Researcher: The target is a response regulatory domain-containing protein from Alphaproteobacteria: MSPDPVERAPTDRRHKIIMAVDDQAETLLLIQSFVESAGYAFIGARRGREAVTLTDRMVPRLILLDVQMPLIDGFETCRLLRTNPALKSVPIAFLTARKTAEDVTQGLSAGGNDFIVKPFDPDKLLERIDYWVNRRSR

The starting nanobody, numbered sequentially along its chain, is: QVQLVESGGGLVQAGDSLRLSCAASGRTSSIQIYGWFRQAPGKERERVASILADGSVTDYADSVKGRFTISRDNAKRTLYLQMNTLKPEDTAVYYCAAFSILEGDYWGQGTQVTVSS

Predicted complex (target, then binder):
């Protein structure tokens, strides 16, 4: 009996930090639950300035970044994060209520890599997370 | 609140090893990240190493990778920094830190490490 192909090529999610930045605490708790249940480590931030500070302390493997936040928004936060050389290659995926052409243009200009529309399905969110976490296999 | 007390600093020669300890007391349940930082005279404080509070992930500054190891003993509530192959440029005051989104940052008083050539 052959091993299940999934067992033969498992992605090691341990020791990889998913960071989520969202001003809604309930959203952070949901994302935390999804990613920790899948085996990832998690750091949450409720504001863009907190995300900048936390990434100076610990470099995540992927950042999920809400667009609409008070004080500095997700696009401005992304620009600030990209000024940190340690984050140059870290994927940043925006969380957004809708995906307009203007938002895509702003997000790409700010240095973002992806857009995930809220509300999100847990399994589809994890698929997008796994994709970005494993993108640098070469 | 949280109190952090460093120990283990001293004067050593280049190539030596040294182990720093940081005892944490108080209510630590909200701490997300522990870290070691250092500050040489006239320079800004810089991150040396960090560890998630559950011990699952560590991260290091490039200048210390392969030489320094951060670890934590949950039973003793103690954070460690094992420093091997020390260099004169490692000379600094070393600070233990604990970070919480809810409560903010906690810092120890620092311990001096001096590495002579």
């Amino acid at each position: 009996m052959s091993p299940d192909p999934v067992e033969r090529a498992p992605t090691d999610r341990r020791h990889k930090i998913i960071m989520a930045v969202d001003d809604q605490a309930e959203t952070l708790l949901l994302i935390q639950s999804f990613v920790e249940s899948a085996g990832y480590a998690f750091i949450g931030a409720r504001r863009g300035r907190e995300a900048v500070t936390l990434t100076d302390r610990m470099v995540p493997r992927l950042i999920l970044l809400d667009v609409q936040m008070p004080l500095i928004d997700g696009f401005e936060t992304c620009r600030l994060l990209r000024t940190n050389p340690a984050l140059k290659s870290v994927p940043i995926a925006f969380l957004t209520a809708r995906k307009t052409a203007e938002d895509v243009t702003q997000g790409l200009s700010a240095g973002g890599n992806d857009f995930i529309v809220k509300p999100f399905d847990p399994d589809k969110l994890l698929e997008r997370i796994d994709y970005w976490v494993n993108r640098r296999s070469r | 609140q949280v109190q952090l007390v460093e120990s283990g600093g001293g004067l050593v020669q280049a190539g030596d090893s040294l182990r720093l300890s940081c005892a944490a007391s108080g209510r630590t349940s909200s701490i997300q990240i522990y870290g070691w930082f250092r500050q040489a005279p006239g320079k800004e404080r810089e991150r040396v190493a960090s560890i998630l509070a559950d011990g699952s992930v560590t991260d290091y500054a490039d200048s210390v990778k392969g030489r320094f190891t951060i670890s934590r003993d949950n039973a003793k509530r103690t954070l460690y920094l094992q420093m091997n192959t020390l260099k004169p440029e490692d000379t600094a005051v070393y600070y233990c830190a604990a970070f919480s989104i809810l409560e903010g940052d906690y810092w120890g008083q620092g311990t001096q490490v001096t590495v002579s050539s």

Modeller: All structures and binding effects here are computed predictions, not experimental measurements.

Researcher: The first variant has S50M and F99V. Binder Ser50, in CDR2, hydrogen-bonds to the backbone of target Arg57, and Phe99, in CDR3, rests against that arginine. Is predicted binding weaker or stronger?

Modeller: Much weaker, with no reliable pose. Methionine cannot replace serine's hydroxyl bond and valine has less reach than phenylalanine, so either could be responsible. The starting design remains our reference.

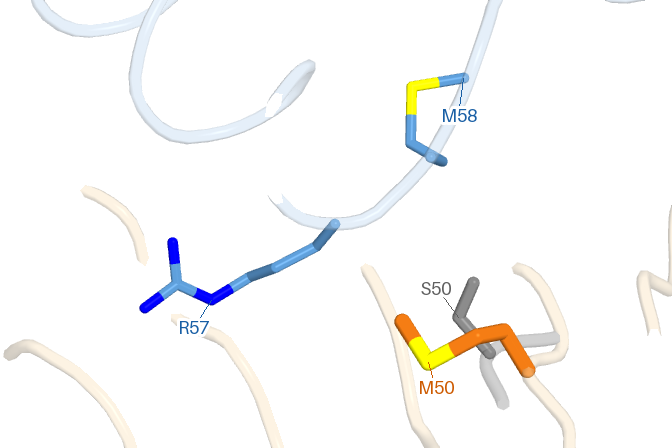
S50M beside target Arg57 and Met58, with the old side chain gray, the new one orange and target residues blue. Here and below, any dashes link polar atoms that lie close in one sampled model; some don't hold up in repeat predictions, and the text doesn't count them.

Researcher: Binder Ile33, in CDR1, touches target Met58. Does I33D, paired with F99V, reduce predicted affinity?

Modeller: Yes, it seems to fall sharply, and the binder has no dependable placement. A charge against methionine is probably costly, though both variants so far share F99V, so the causes are entangled.

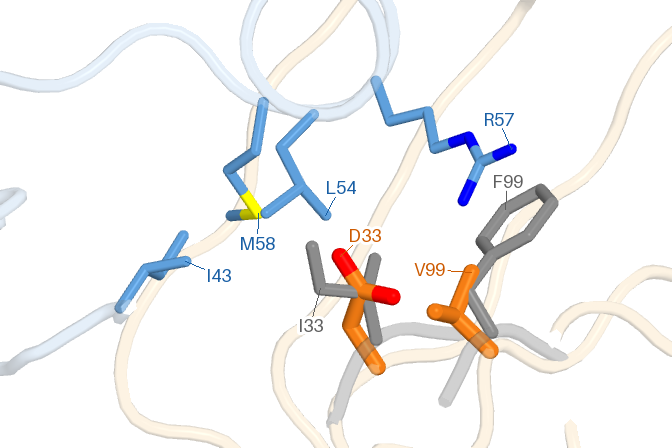
I33D and F99V, overlaid on the reference pose, near target Ile43, Leu54, Arg57 and Met58.

Researcher: In CDR2, Leu52 nestles against target Ile17, Ile43 and Met58, while binder Asp59 hydrogen-bonds to the backbone of target Val59. Tighter or looser after L52F and D59I?

Modeller: Far looser, by prediction, with no convincing complex. Phenylalanine may crowd that hydrophobic patch, and isoleucine's side chain cannot hydrogen-bond.

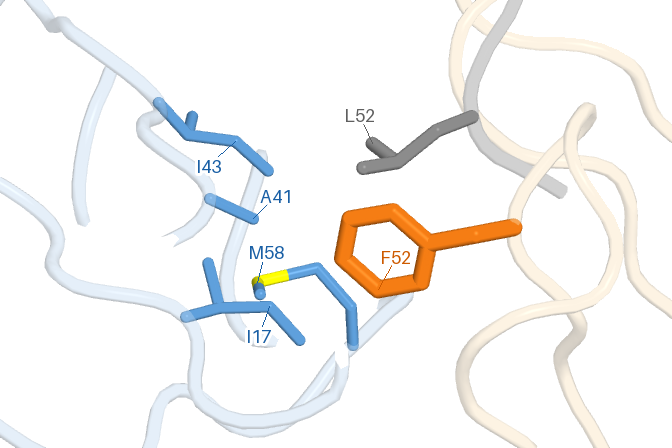
L52F among target Ile17, Ala41, Ile43 and Met58.

Researcher: D59E alters that same binder aspartate, and D105L replaces CDR3's Asp105, which forms a salt bridge with target Arg57. Do they bring stronger binding than the reference?

Modeller: No, computed binding weakens greatly and the pose is unresolved. Leucine cannot pair with arginine's charge, and glutamate may be too long for the backbone bond.

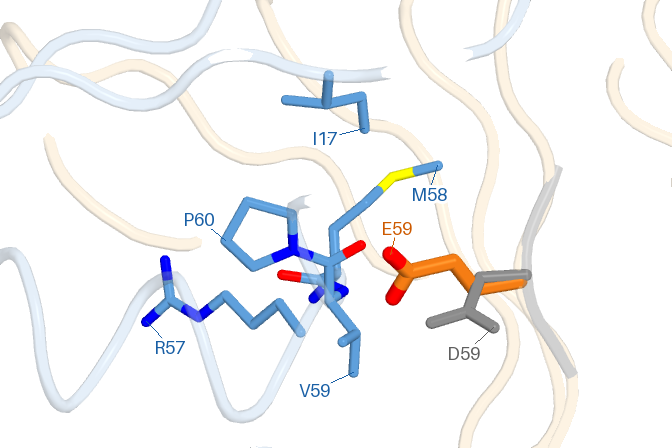
D59E, overlaid on the reference pose, near target Arg57, Met58, Val59 and Pro60.

Researcher: Ile31 in CDR1 has no consistent target contact, while Val57 in CDR2 lies against target His15, Ile17 and Met58. Say whether I31V with V57I hurts or helps.

Modeller: It helps predicted binding, and this becomes the reference. Binder Val31 still has no steady partner, and Ile57 keeps target His15 and Ile17. Binder Gln32 and Ile33 gain contact with target Ile43, and the glutamine hydrogen-bonds to the backbone of target Gly44. Meanwhile binder Leu52 leaves target Ile43, and binder Ile101 leaves target Glu50 and Leu54. Closer CDR1 engagement may explain the gain, but neither mutation can be credited alone.

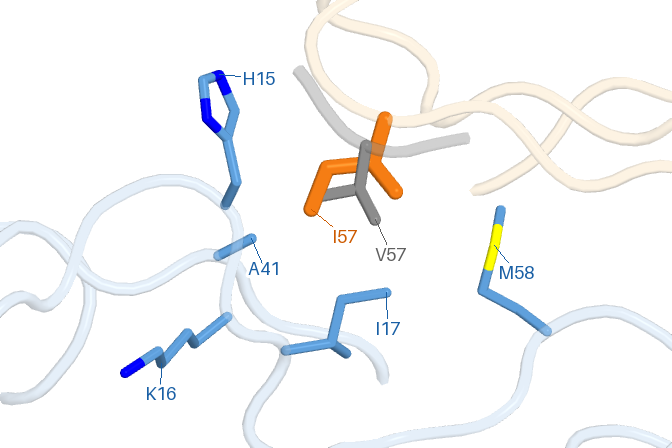
V57I beside target His15, Ile17 and Met58.

Researcher: Q32S changes that CDR1 glutamine. I101T changes CDR3's Ile101, which now only grazes the target's Leu28, Gln32, Phe42, Gly44 and Arg46. Weaker or stronger with both?

Modeller: Much weaker in the prediction, without a trustworthy pose. Serine is probably too short to reach target Gly44, and threonine gives up hydrophobic surface.

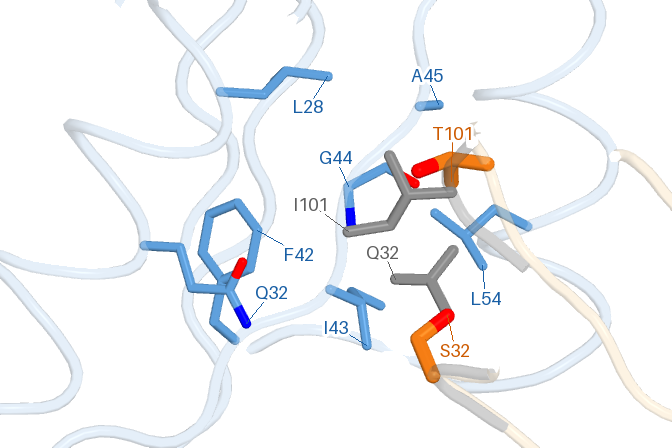
Q32S and I101T, overlaid on the reference pose, near target Phe42, Ile43 and Gly44.

Researcher: Ile51 in CDR2 just brushes target Met58, and Leu102 in CDR3 skims target Ala25 and Arg46. Do I51R and L102H reduce affinity?

Modeller: Yes, predicted affinity drops steeply, and no clear binding mode emerges. Such faint contacts don't explain it, although Ile51 may support the nanobody's own fold.

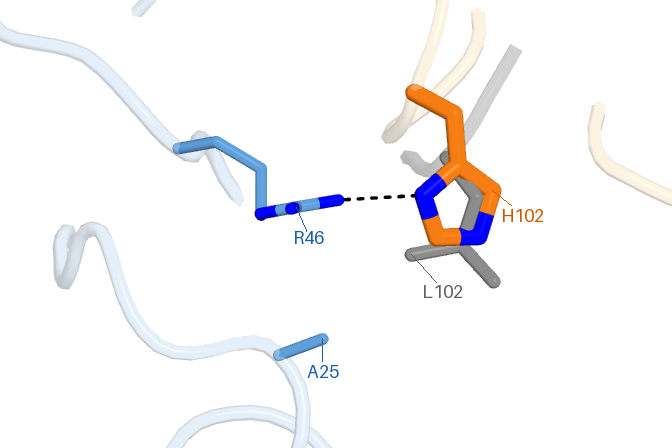
L102H beside target Ala25 and Arg46.

Researcher: Binder Leu52 now touches target Ile17 and Met58, and its CDR2 neighbor Asp54 has no lasting contact. Tighter or looser after L52I and D54G?

Modeller: Much tighter, as modelled, so both join the reference. Binder Ile52 keeps the same partners, Gly54 has no steady one, and Ile101 gains target Phe42. That hardly accounts for so large a gain. Isoleucine may fit the patch better, or glycine may relax the loop's turn.

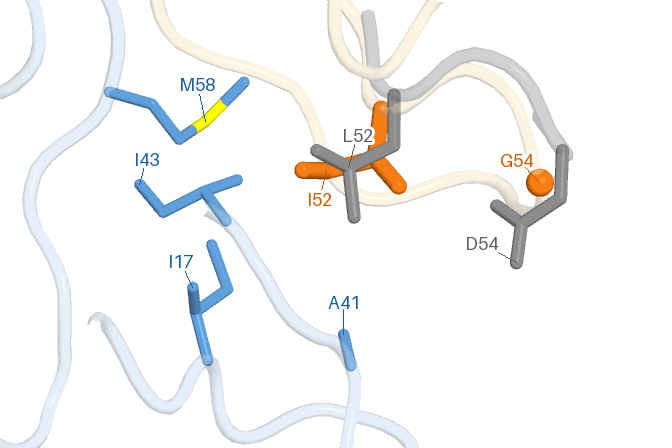
L52I and D54G with target Ile17, Ala41, Ile43 and Met58.

Researcher: With binder Ile101 now against target Phe42, does I101E alone bring stronger binding than the reference?

Modeller: No, predicted binding weakens greatly. Binder Glu101 only skirts target Leu28, Gly44, Arg46 and Glu50. Binder Ile52 trades target Met58 for Ile43, binder Ile33 loses target Ile43, and framework Arg47 loses its hydrogen bond to the backbone of target Asp56. The position apparently prefers a hydrophobic side chain to a carboxylate that finds no salt bridge.

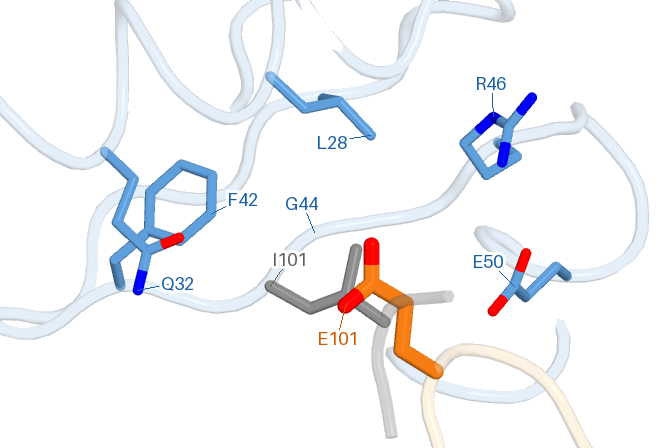
I101E near target Phe42, Gly44, Arg46 and Glu50.

Researcher: Binder Ile57 leans on target His15 and Ile17. Say whether I57G hurts or helps.

Modeller: It helps computed binding and enters the reference. Gly57 makes only glancing contact with target Arg14, His15, Ile17 and Ala41, but the pose shifts. Binder Ser50, Ile52 and Ser56 gain target Met58, Ile43 and Arg14, respectively, while binder Gln32 releases target Ile43 and Gly44, and Arg47 loses its backbone bond. Removing the side chain plausibly lets CDR2 settle closer.

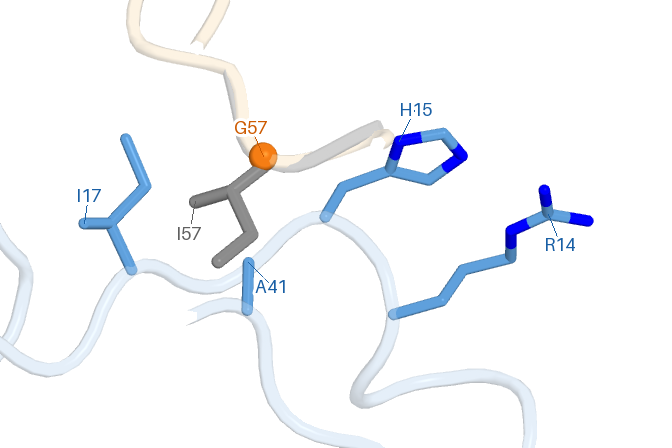
I57G near target Arg14, His15, Ile17 and Ala41, with the earlier binder overlaid on the variant's pose.

Researcher: Binder Ile33 now sits against target Ile43, Leu54 and Met58. Binder Ser56 touches target Arg14 and hydrogen-bonds through its backbone to target His15. Weaker or stronger with I33K and S56L?

Modeller: Far weaker, by prediction, with no credible pose. Lysine's charge probably suits this greasy patch no better than aspartate's, though leucine could also crowd the CDR2 contact.

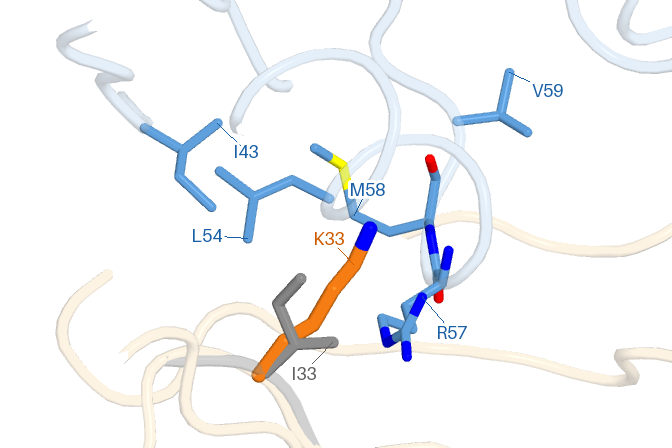
I33K, overlaid on the reference pose, near target Ile43, Leu54 and Met58.

Researcher: Thr58 in CDR2 shares a backbone-to-backbone hydrogen bond with target His15, and binder Ile101 now lies along the target helix at Glu50, Thr53 and Leu54. Do T58G and I101V reduce affinity?

Modeller: Yes, modelled affinity seems to decrease, though less drastically. Binder Gly58 merely brushes target His15 and Ile17, and binder Val101 keeps Glu50 and Leu54 on the helix but misses Thr53. Binder Ile52 and Ser56 lose target Ile43 and Arg14, respectively. A second consecutive glycine may loosen the backbone pairing, or valine may be too short.

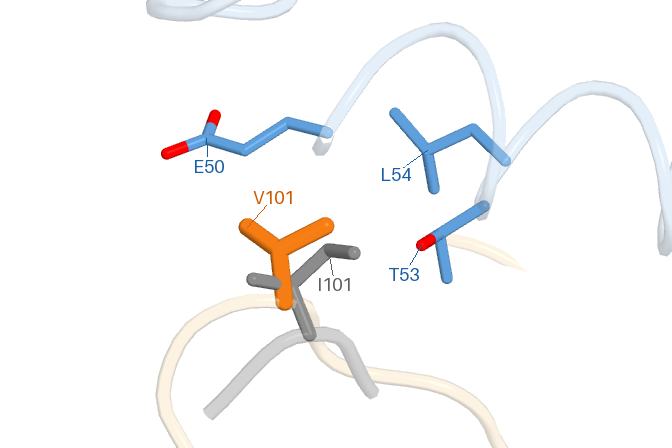
I101V beside target Glu50, Thr53 and Leu54.

Researcher: Binder Gly57 has just those light contacts around target His15 and Ile17. Tighter or looser after G57S?

Modeller: Much looser, in the prediction. Ser57 presses on target Ile17, but binder Ser56 and Thr58 both lose their backbone bonds to target His15, and Ser56 leaves target Arg14. Valine and isoleucine fit the earlier pose, but the shifted one seems to leave no room for even a small side chain.

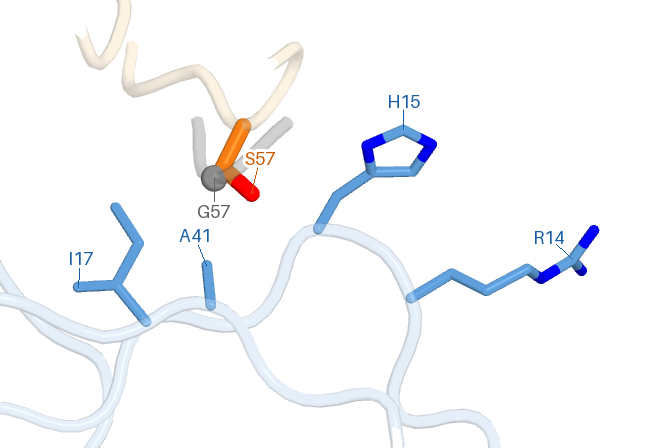
G57S near target Arg14, His15, Ile17 and Ala41.

Researcher: S56R replaces the binder serine at target Arg14 and His15, and D105Y replaces the salt-bridge partner of target Arg57. Do they bring stronger binding than the reference?

Modeller: No, binding is expected to weaken severely, and the placement is uncertain. The new arginine may repel target Arg14, while tyrosine offers target Arg57 no countercharge.

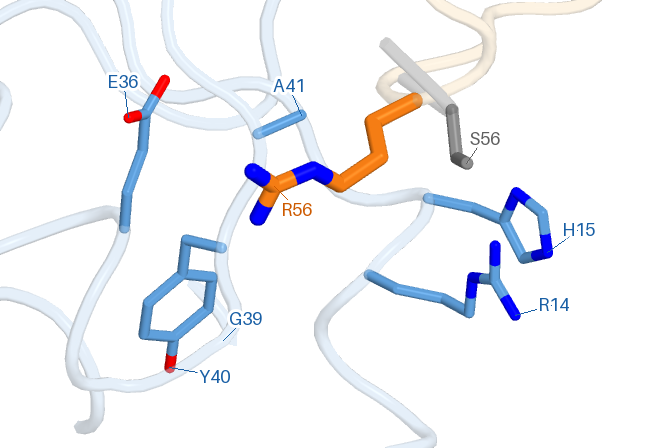
S56R, overlaid on the reference pose, near target Arg14, His15 and Glu36.

Researcher: Binder Phe99 still rests on target Arg57. Say whether F99N hurts or helps.

Modeller: Neither. Predicted binding is about level, and the reference stands. Asn99 meets target Leu54 in a shifted pose. Binder Gln32 touches target Ile43 and Gly44 and regains its hydrogen bond, while binder Ser50 loses target Met58 and binder Ser56 loses target Arg14 and His15. These changes seem to cancel, so the aromatic ring appears dispensable.

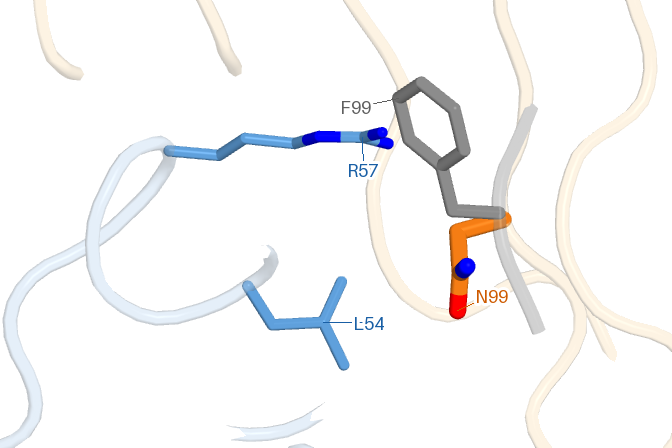
F99N near target Leu54 and Arg57, with the earlier binder overlaid on the variant's pose.

Researcher: Binder Thr58 pairs with the backbone of target His15, and binder Asp105 with the charge of target Arg57. Weaker or stronger with T58P and D105G?

Modeller: Much weaker, as computed, with no settled pose. Proline lacks an amide hydrogen and constrains the backbone, and glycine removes the salt bridge. Either could explain it.

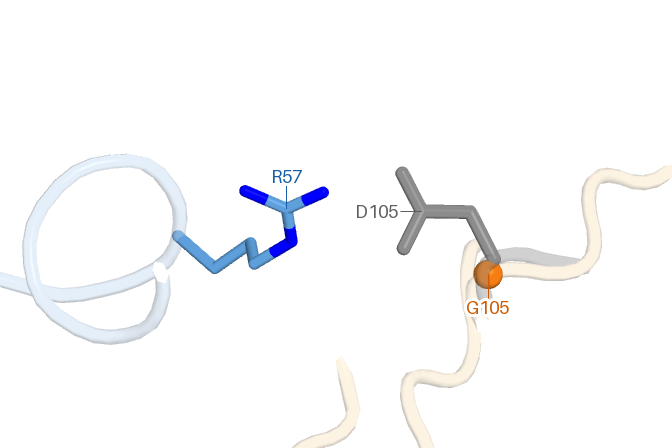
D105G, overlaid on the reference pose, beside target Arg57.

Researcher: Which design is best overall?

Modeller: The one carrying I31V, L52I, D54G and V57G, the last by way of isoleucine. It is predicted to bind far better than the start, with a confidently modelled interface: QVQLVESGGGLVQAGDSLRLSCAASGRTSSVQIYGWFRQAPGKERERVASIIAGGSGTDYADSVKGRFTISRDNAKRTLYLQMNTLKPEDTAVYYCAAFSILEGDYWGQGTQVTVSS

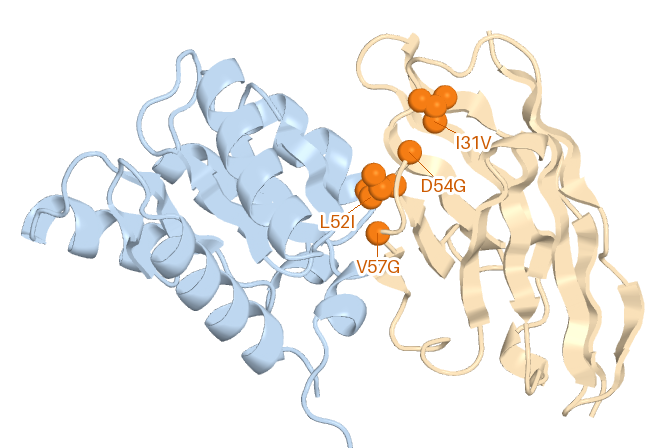
The final complex, with the target pale blue, the binder pale orange and side chains that differ from the start as orange spheres.

Researcher: What does this target want from a binder?

Modeller: The predictions favor a hydrophobic core of binder Ile33, Ile52 and Ile101, covering target Ile17, Ile43, Leu54 and Met58. Beside it they favor glycine at binder position 57, with Ser56 and Thr58 bonding through their backbones to target His15. Binder Ser50 and Asp59 hydrogen-bond to the target backbone, framework Arg47 lies on target Val59, and binder Asp105 pairs with target Arg57. Binder position 99 accepts phenylalanine or asparagine, and Gly54 is favored together with Ile52.

The clearest things to avoid in the binder are glutamate at 101 and serine at 57, each tested alone. Charges at 33, bulky residues at 56, and replacements of Ser50, Thr58, Asp59 or Asp105 also look unfavorable, but that evidence comes only from paired mutations.